A minibinder against a carboxymuconolactone decarboxylase family protein

The target was a carboxymuconolactone decarboxylase family protein from Alloalcanivorax xenomutans, or possibly one domain of it: MPRVFSLIHRNPRLFWGWLCFASRLMPWGRLPAPVREKIILRVAWNCRSRYEWAQHLEIALRIGVRDDEIVATTLFEDSIEVEHDRLLMRACDQLLQCKLIDETTWEALSRSYSDKEMIELVMLTGHYEMIAGVLINSGIEVEPAIEDVIQAFFRRLS

The starting binder had 73 residues: MTTKEKIEDFVEKAINGEIESMLNPEEQLKKIFTEEEIEELYKYVRDENLGKYIGGKYTLEDAKDAVYTLLYF

Computed backbone of the complex, before any changes:
Amino acid sequence: MPRVFSLIHRNPRLFWGWLCFASRLMPWGRLPAPVREKIILRVAWNCRSRYEWAQHLEIALRIGVRDDEIVATTLFEDSIEVEHDRLLMRACDQLLQCKLIDETTWEALSRSYSDKEMIELVMLTGHYEMIAGVLINSGIEVEPAIEDVIQAFFRRLS
Amino acid sequence: MTTKEKIEDFVEKAINGEIESMLNPEEQLKKIFTEEEIEELYKYVRDENLGKYIGGKYTLEDAKDAVYTLLYF
């Protein structure tokens, strides 16, 4: 149960406008769902938004992202074994830190993603950074059912 | 409960996170609503939510995307 919707709906004009935009990123985005969720997990991790991270941990697991793939989104770039995931996390970090993906990283990702998908990647990253700000400043707490998902996930890693 | 009331209640619950997440909303909504009721759900969201709060003209596809986004989480 995502408490973020009821939070933002306290401003219905903003909520419905935001939801209309956000639906183009998720679930109706062009990026493959596993790619989308890995990006969001990285954003939430960098922003230290426990709520955003927890919600997208559940979604990532629900759509079939493996535990090792999720763990990879929390690693330093050089420790990420799968090259494609390393490139995605590098781009995400660059966007969060300095708003510019370097030429080498952009070119490498462009071999796998169209211009439309690259635009979506940039907008998705910024959008979830913005949402992390809303969540952190609201003091919103993770739902009990999602806390159970977190507990199970970490137990599997032990 | 009228169709209108059923739909209004459903949308309110979805916004409040009281509806279980749906990975396949298209299929799963058919377990709750008839095809006619689903069309009325999208018209309600189009007119009384998107149109009302944002202004302008929206399609049933816009409303469907919004409903699916609410339910996916």

The site on the target was largely helical and rich in nonpolar side chains. Target Trp16 was surrounded by residues from the binder's first and third helices. The binder's fourth helix and terminal Phe73 lay against target Phe5, Leu19, Met26, Trp28 and Ile59, while target Arg24, Arg36 and Arg62 supplied polar contacts.

All structures and effects on binding were computed, and none was measured. Each variant carried one or two replacements in the binder and was compared with the parent, the best design up to that point.

The first replacement was Asn49→Leu, in the third helix, where the asparagine lay against target Trp16. Predicted affinity was essentially unchanged. Leucine touched the same tryptophan, while binder Val45 lost contact with it. A nonpolar side chain ordinarily suits an indole ring, but it brought no evident advantage here, and the parent was kept.

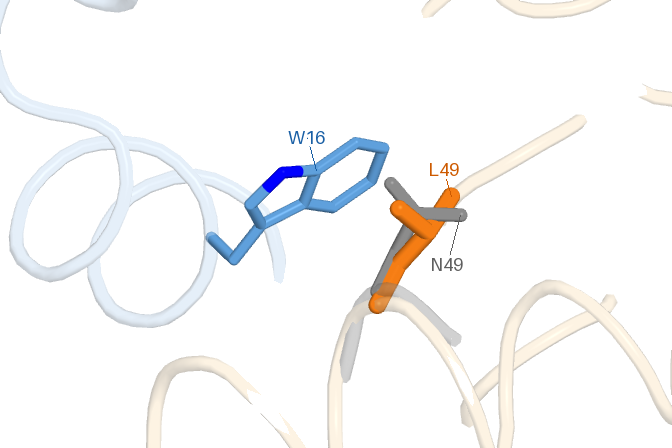
Asn49→Leu beside target Trp16, with the old side chain in gray, the new one in orange and target residues in blue. Each close-up shows one of several predicted models, with close polar atoms joined by dashes; the text follows the consensus of the predictions, so the two can differ.

Ile15→Ala and Ser21→Ala were made together. Ile15, in the first helix, packed against target His9, Phe15 and Trp16 and shared a backbone hydrogen bond with target Ser6; the loop residue Ser21 only grazed target Arg62. Predicted affinity fell sharply, and the binder could no longer be placed reliably. Removing most of the isoleucine from among three aromatic rings was a plausible cause, although the two replacements were not separated.

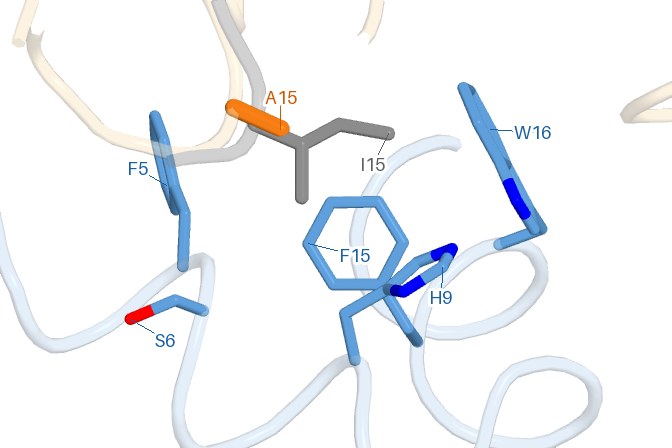
Ile15→Ala, superimposed on the parent's pose, with target Phe5, Ser6, His9, Phe15 and Trp16.

In the fourth helix, Tyr68→Phe removed the hydroxyl from a ring that rested on target Trp28. The replacement was predicted to be harmless but offered no gain, so it was not adopted. Phenylalanine preserved the contact, suggesting that the hydroxyl contributed little.

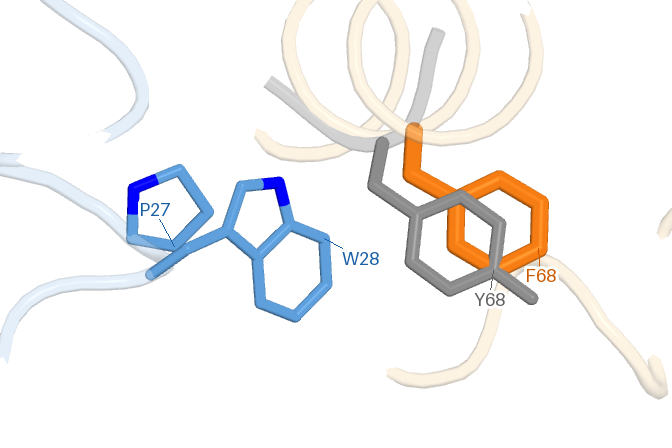
Tyr68→Phe with target Pro27 and Trp28.

Glu18→Ile altered a loop residue that made only glancing contact with target Met1. It was predicted to be very harmful, and no dependable binding pose emerged. So slight a contact did not explain the loss. A branched, nonpolar residue may have been unsuited to the binder's own loop.

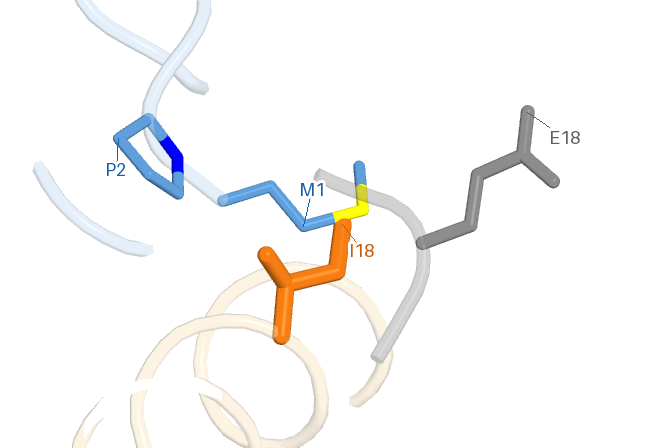
Glu18→Ile, overlaid on the parent's pose, near target Met1 and Pro2.

Thr69, in the fourth helix, touched target Leu19 and Ser23 and hydrogen-bonded to the backbone of target Met26. With Thr69→Asp, predicted affinity fell. The aspartate kept the packing and exchanged the backbone bond for hydrogen bonds to target Ser23 and Trp28 and a salt bridge to target Arg24. However, binder Tyr72 lost its hydrogen bond to target Arg36, and binder Phe73 left target His56. The new polar contacts probably failed to repay the cost of stripping water from a carboxylate beside a leucine.

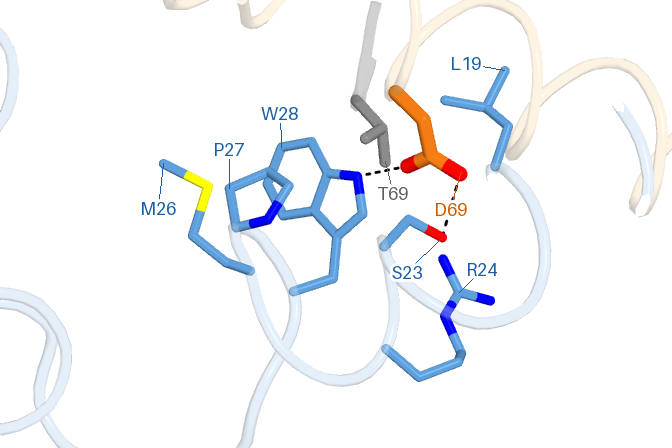
Thr69→Asp among target Leu19, Ser23, Arg24, Met26, Pro27 and Trp28.

Another variant combined Thr69→Met, at the same position, with Ile54→Met in the third helix, where isoleucine touched target Trp16 and Gly17. The pair left predicted affinity about level and was not retained. Met54 kept both contacts, and Met69 packed against target Leu19, Ala22, Ser23 and Met26 without the backbone hydrogen bond. Position 69 thus seemed to accept a larger uncharged residue, though opposing effects of the two methionines could not be excluded.

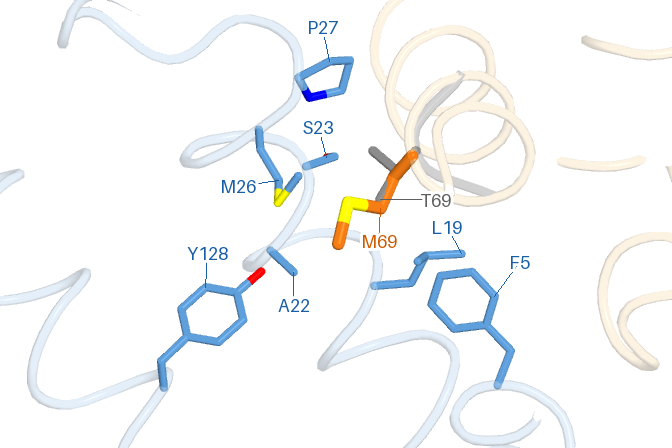
Thr69→Met with target Phe5, Leu19, Ala22, Ser23, Met26, Pro27 and Tyr128.

Val45→Leu lengthened a third-helix side chain that met target Trp16. This was predicted to be harmful. Leucine still reached the tryptophan, but other contacts shifted. Binder Leu50 gained target Cys20, binder Asp65 and Thr69 formed hydrogen bonds to target Trp28, and the links from Thr69 to target Met26 and from Phe73 to target His56 were lost. The added bulk may have nudged the binder into a poorer fit, though these shifts alone did not account for the decline.

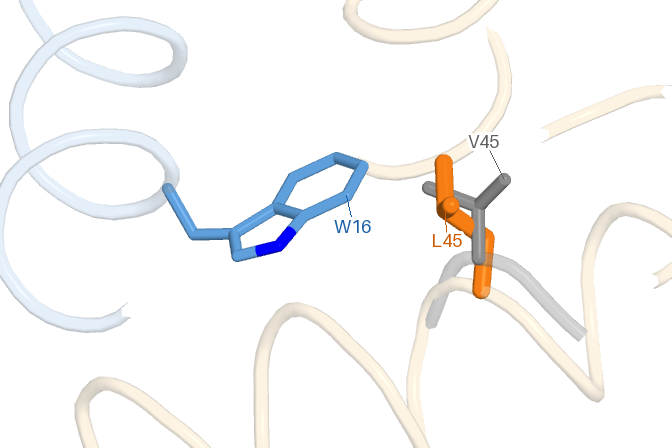
Val45→Leu against target Trp16.

Glu18→Gln and Leu23→Ile changed two loop residues, the first barely reaching target Met1 and the second lying against target Arg62. Predicted affinity held about steady, and the parent stood. Neither new residue kept a stable target contact. Binder Thr69 switched its hydrogen bond from target Met26 to Trp28, binder Asp62 lost its salt bridge to target Arg24, and Tyr72 lost its bond to target Arg36. The tolerance of glutamine suggested that the earlier trouble at position 18 came from isoleucine itself rather than from the missing charge.

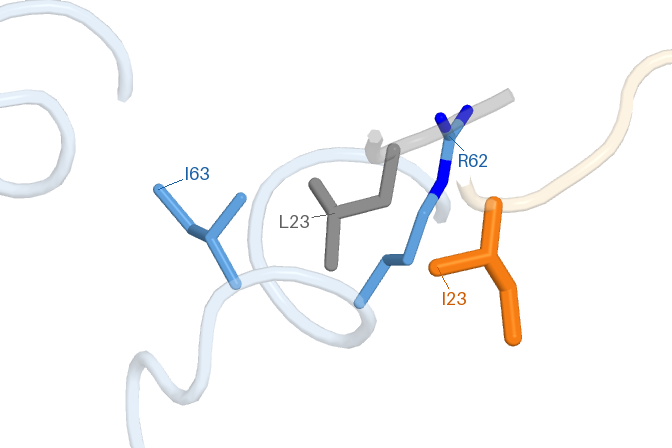
Leu23→Ile near target Arg62 and Ile63.

Asp65→Glu added one methylene to a fourth-helix residue that formed a salt bridge with target Arg24. Predicted affinity rose, and this variant became the parent. Glutamate kept the bridge and also packed against target Trp28, to which binder Thr69 now hydrogen-bonded in place of target Met26. The Asp62 salt bridge and the contact of Phe73 with target His56 disappeared. The likely benefit was reach, since the longer chain could lie along the indole while still presenting its charge to the arginine.

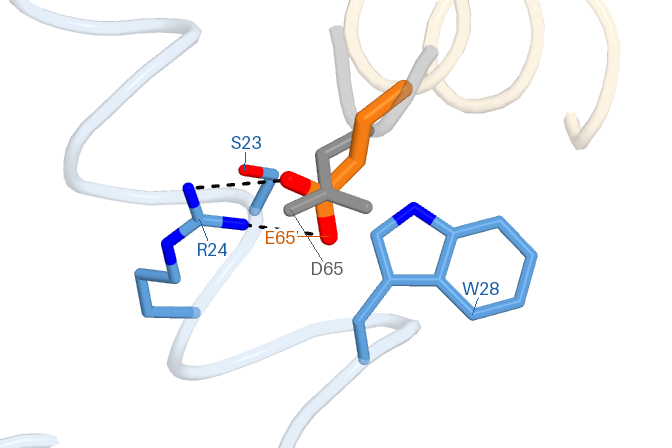
Asp65→Glu with target Ser23, Arg24 and Trp28.

Asn49→Leu was then made in the new parent, where the asparagine still touched target Trp16. Again there was no appreciable change in predicted affinity. Leucine kept the contact, binder Val11 regained one with the same tryptophan, and binder Asp62 recovered its bridge to target Arg24. These additions evidently counted for little, and the replacement was set aside.

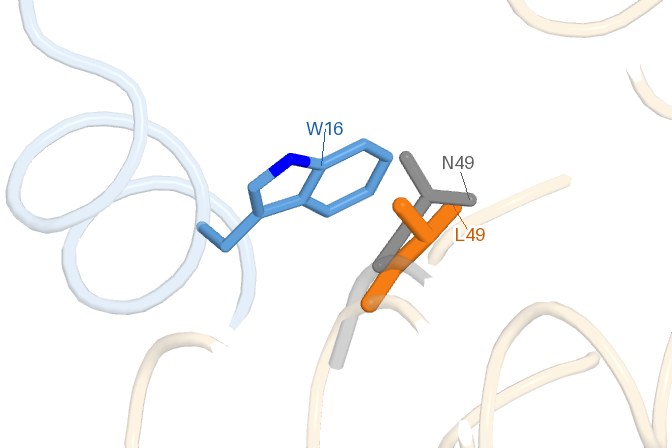
Asn49→Leu next to target Trp16 in the Glu65 background.

Asn49→Val was paired with Tyr53→Asp. Both original residues lay in the third helix and touched target Trp16, and the tyrosine also covered target Pro12 and Arg13. The combination was predicted to be severely harmful, leaving the binder without a well-defined position. Exchanging a broad ring for a small carboxylate could have left this surface uncovered, even with an arginine nearby, but the valine may have contributed.

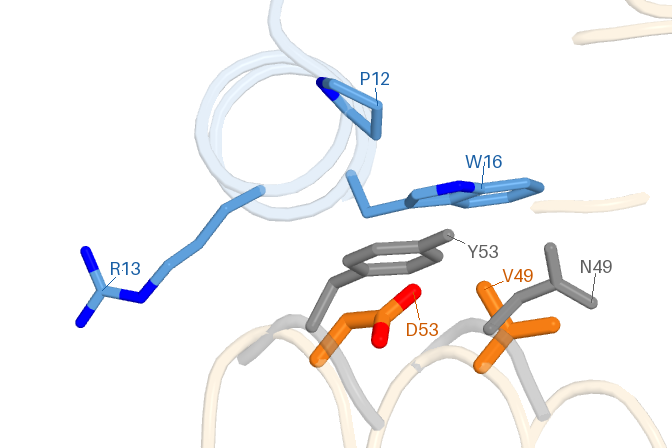
Tyr53→Asp and Asn49→Val with target Pro12, Arg13 and Trp16.

Tyr53→Leu, made alone, put an aliphatic side chain in place of the ring that spanned target Pro12, Arg13 and Trp16. Predicted affinity dropped steeply, and again no credible complex was obtained. Hydrophobicity alone was apparently insufficient. Proline, arginine and tryptophan all pack well against a flat aromatic face, which neither leucine nor aspartate provides.

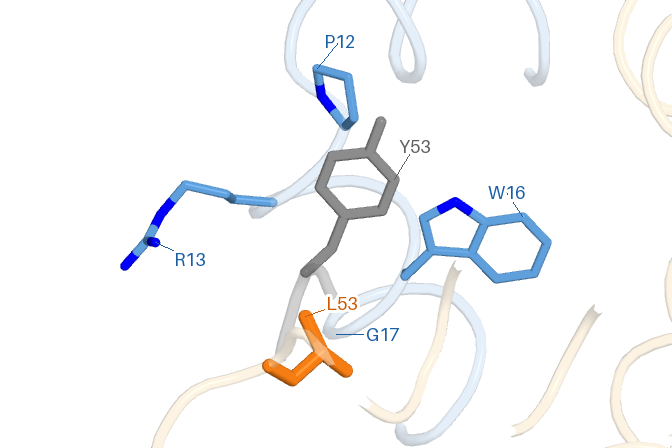
Tyr53→Leu, placed on the parent's pose, with target Pro12, Arg13, Trp16 and Gly17.

Leu70, in the fourth helix, sat against target Phe5, Phe15 and Leu19. Leu70→Lys was predicted to do great harm, and the pose became uncertain. These three neighbours offered no counter-charge or side-chain hydrogen-bonding partner, so burying an ammonium group among them was probably too costly.

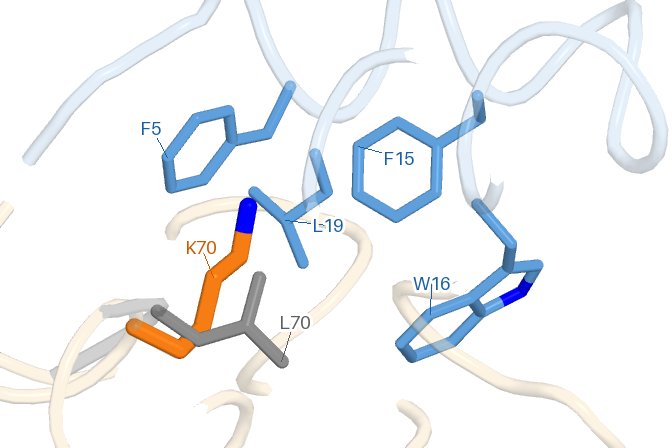
Leu70→Lys, superimposed on the parent's pose, among target Phe5, Phe15, Trp16 and Leu19.

Ile54→Thr introduced a smaller, more polar residue where isoleucine had touched target Trp16 and Gly17. The replacement was predicted to be helpful and was carried forward with Glu65. Threonine contacted only the tryptophan, but binder Tyr58 now reached target Cys20, Asp62 bridged to target Arg24, and Glu65 gained a backbone hydrogen bond with target Trp28. Less bulk opposite the glycine may have let the binder settle more closely, which would also fit the absence of a gain in the Met54 variant.

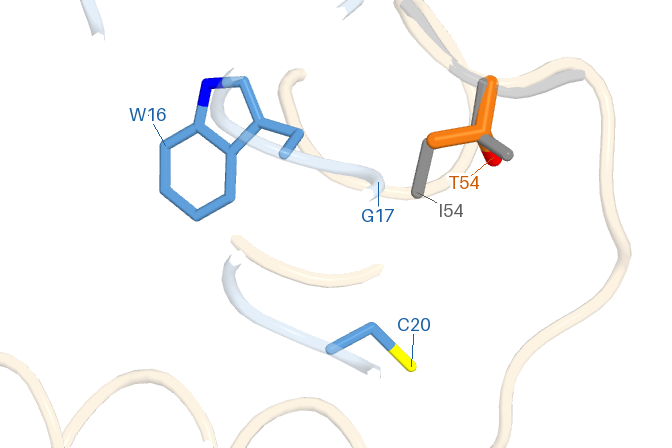
Ile54→Thr with target Trp16, Gly17 and Cys20.

Ile15→Gln and Tyr68→Arg were combined next. The isoleucine lay among target His9, Phe15 and Trp16, with its backbone bonded to target Ser6, and the tyrosine rested on target Trp28. A large fall in predicted affinity followed, with no reliable placement of the binder. Both replacements put strongly polar groups against aromatic surfaces, and neither could be singled out. The result did agree with the Ala15 variant in suggesting a need for nonpolar bulk at position 15.

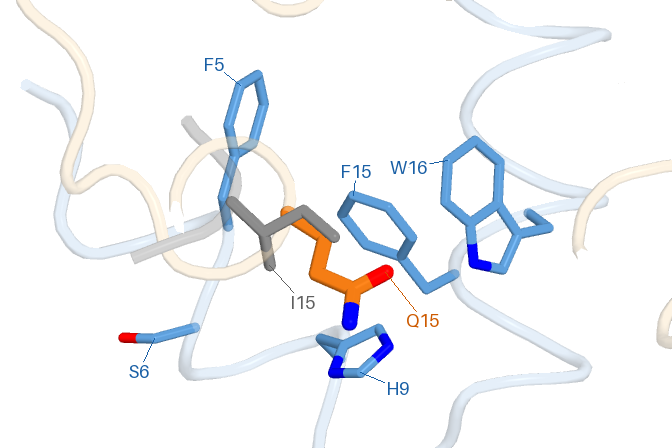
Ile15→Gln, overlaid on the parent's pose, with target Phe5, Ser6, His9, Phe15 and Trp16.

Ile38→Leu was made together with Asn49→Leu. Both lay in the third helix, but Ile38 had no stable target contact, whereas Asn49 touched target Trp16. Predicted affinity rose, and both leucines passed into the parent. Leu49 kept the tryptophan contact, Leu38 made none, and binder Leu70 lost target Phe15, so the contacts did not explain the gain. Leucine favors helices more than either original residue and may have steadied this one. Although Leu49 alone had been neutral in earlier parents, neither replacement was tested singly in this one.

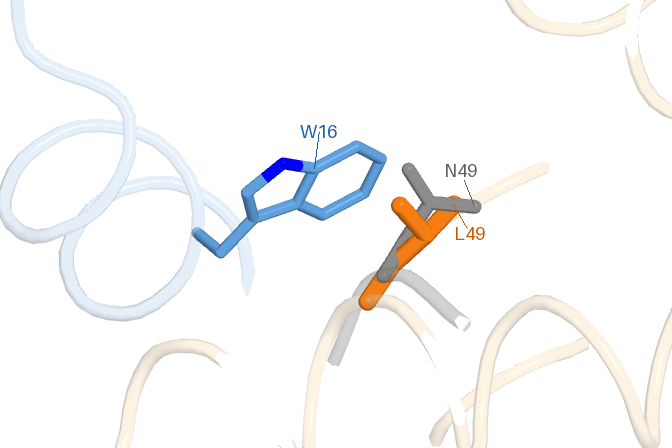
Asn49→Leu against target Trp16 in the variant that also carried Leu38.

Leu50→Met changed another third-helix residue that bordered target Trp16. It was predicted to be harmless, with no real improvement, and leucine was retained. Methionine kept the contact and extended to target Cys20, its extra reach perhaps offset by the cost of ordering a more flexible chain.

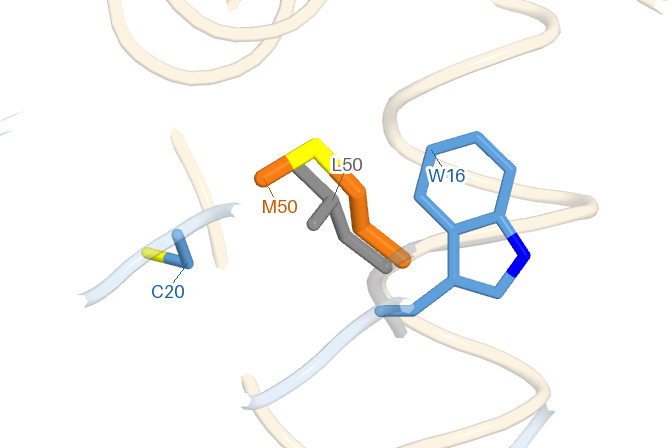
Leu50→Met with target Trp16 and Cys20.

The best design carried Ile38→Leu, Asn49→Leu, Ile54→Thr and Asp65→Glu. Its interface was modelled with confidence, and its predicted affinity was far above that of the starting binder: MTTKEKIEDFVEKAINGEIESMLNPEEQLKKIFTEEELEELYKYVRDELLGKYTGGKYTLEDAKEAVYTLLYF

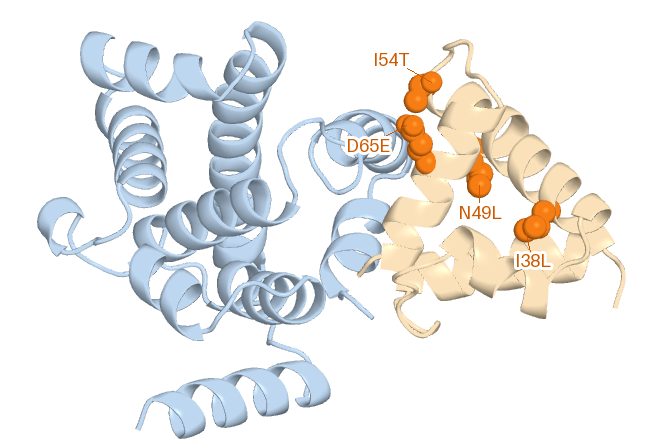
The final complex, with the target in pale blue, the binder in pale orange and the side chains that differ from the start as orange spheres.

Overall, the predictions favored a binder that enclosed target Trp16 with an aromatic residue at position 53 and nonpolar ones at 15, 49 and 50, although asparagine also served at 49. Modest size was preferred nearby, with valine over leucine at 45 and threonine over isoleucine at 54. Along the fourth helix, they favored leucine at 70 against target Phe5 and Leu19, an uncharged residue at 69, and glutamate at 65 beside target Trp28, where either tyrosine or phenylalanine served at 68. Binder Asp62 paired with target Arg24 in the final model, while Tyr72 and Phe73 covered target Met26 and Ile59, but these positions were never varied.

The predictions argued against charge at binder positions 69 and 70, loss of the ring at 53, isoleucine in the loop at 18 and, less certainly, small or polar residues at 15. They favored side chains whose size and polarity matched the local surface, and an added contact or salt bridge was not in itself a sign of improvement.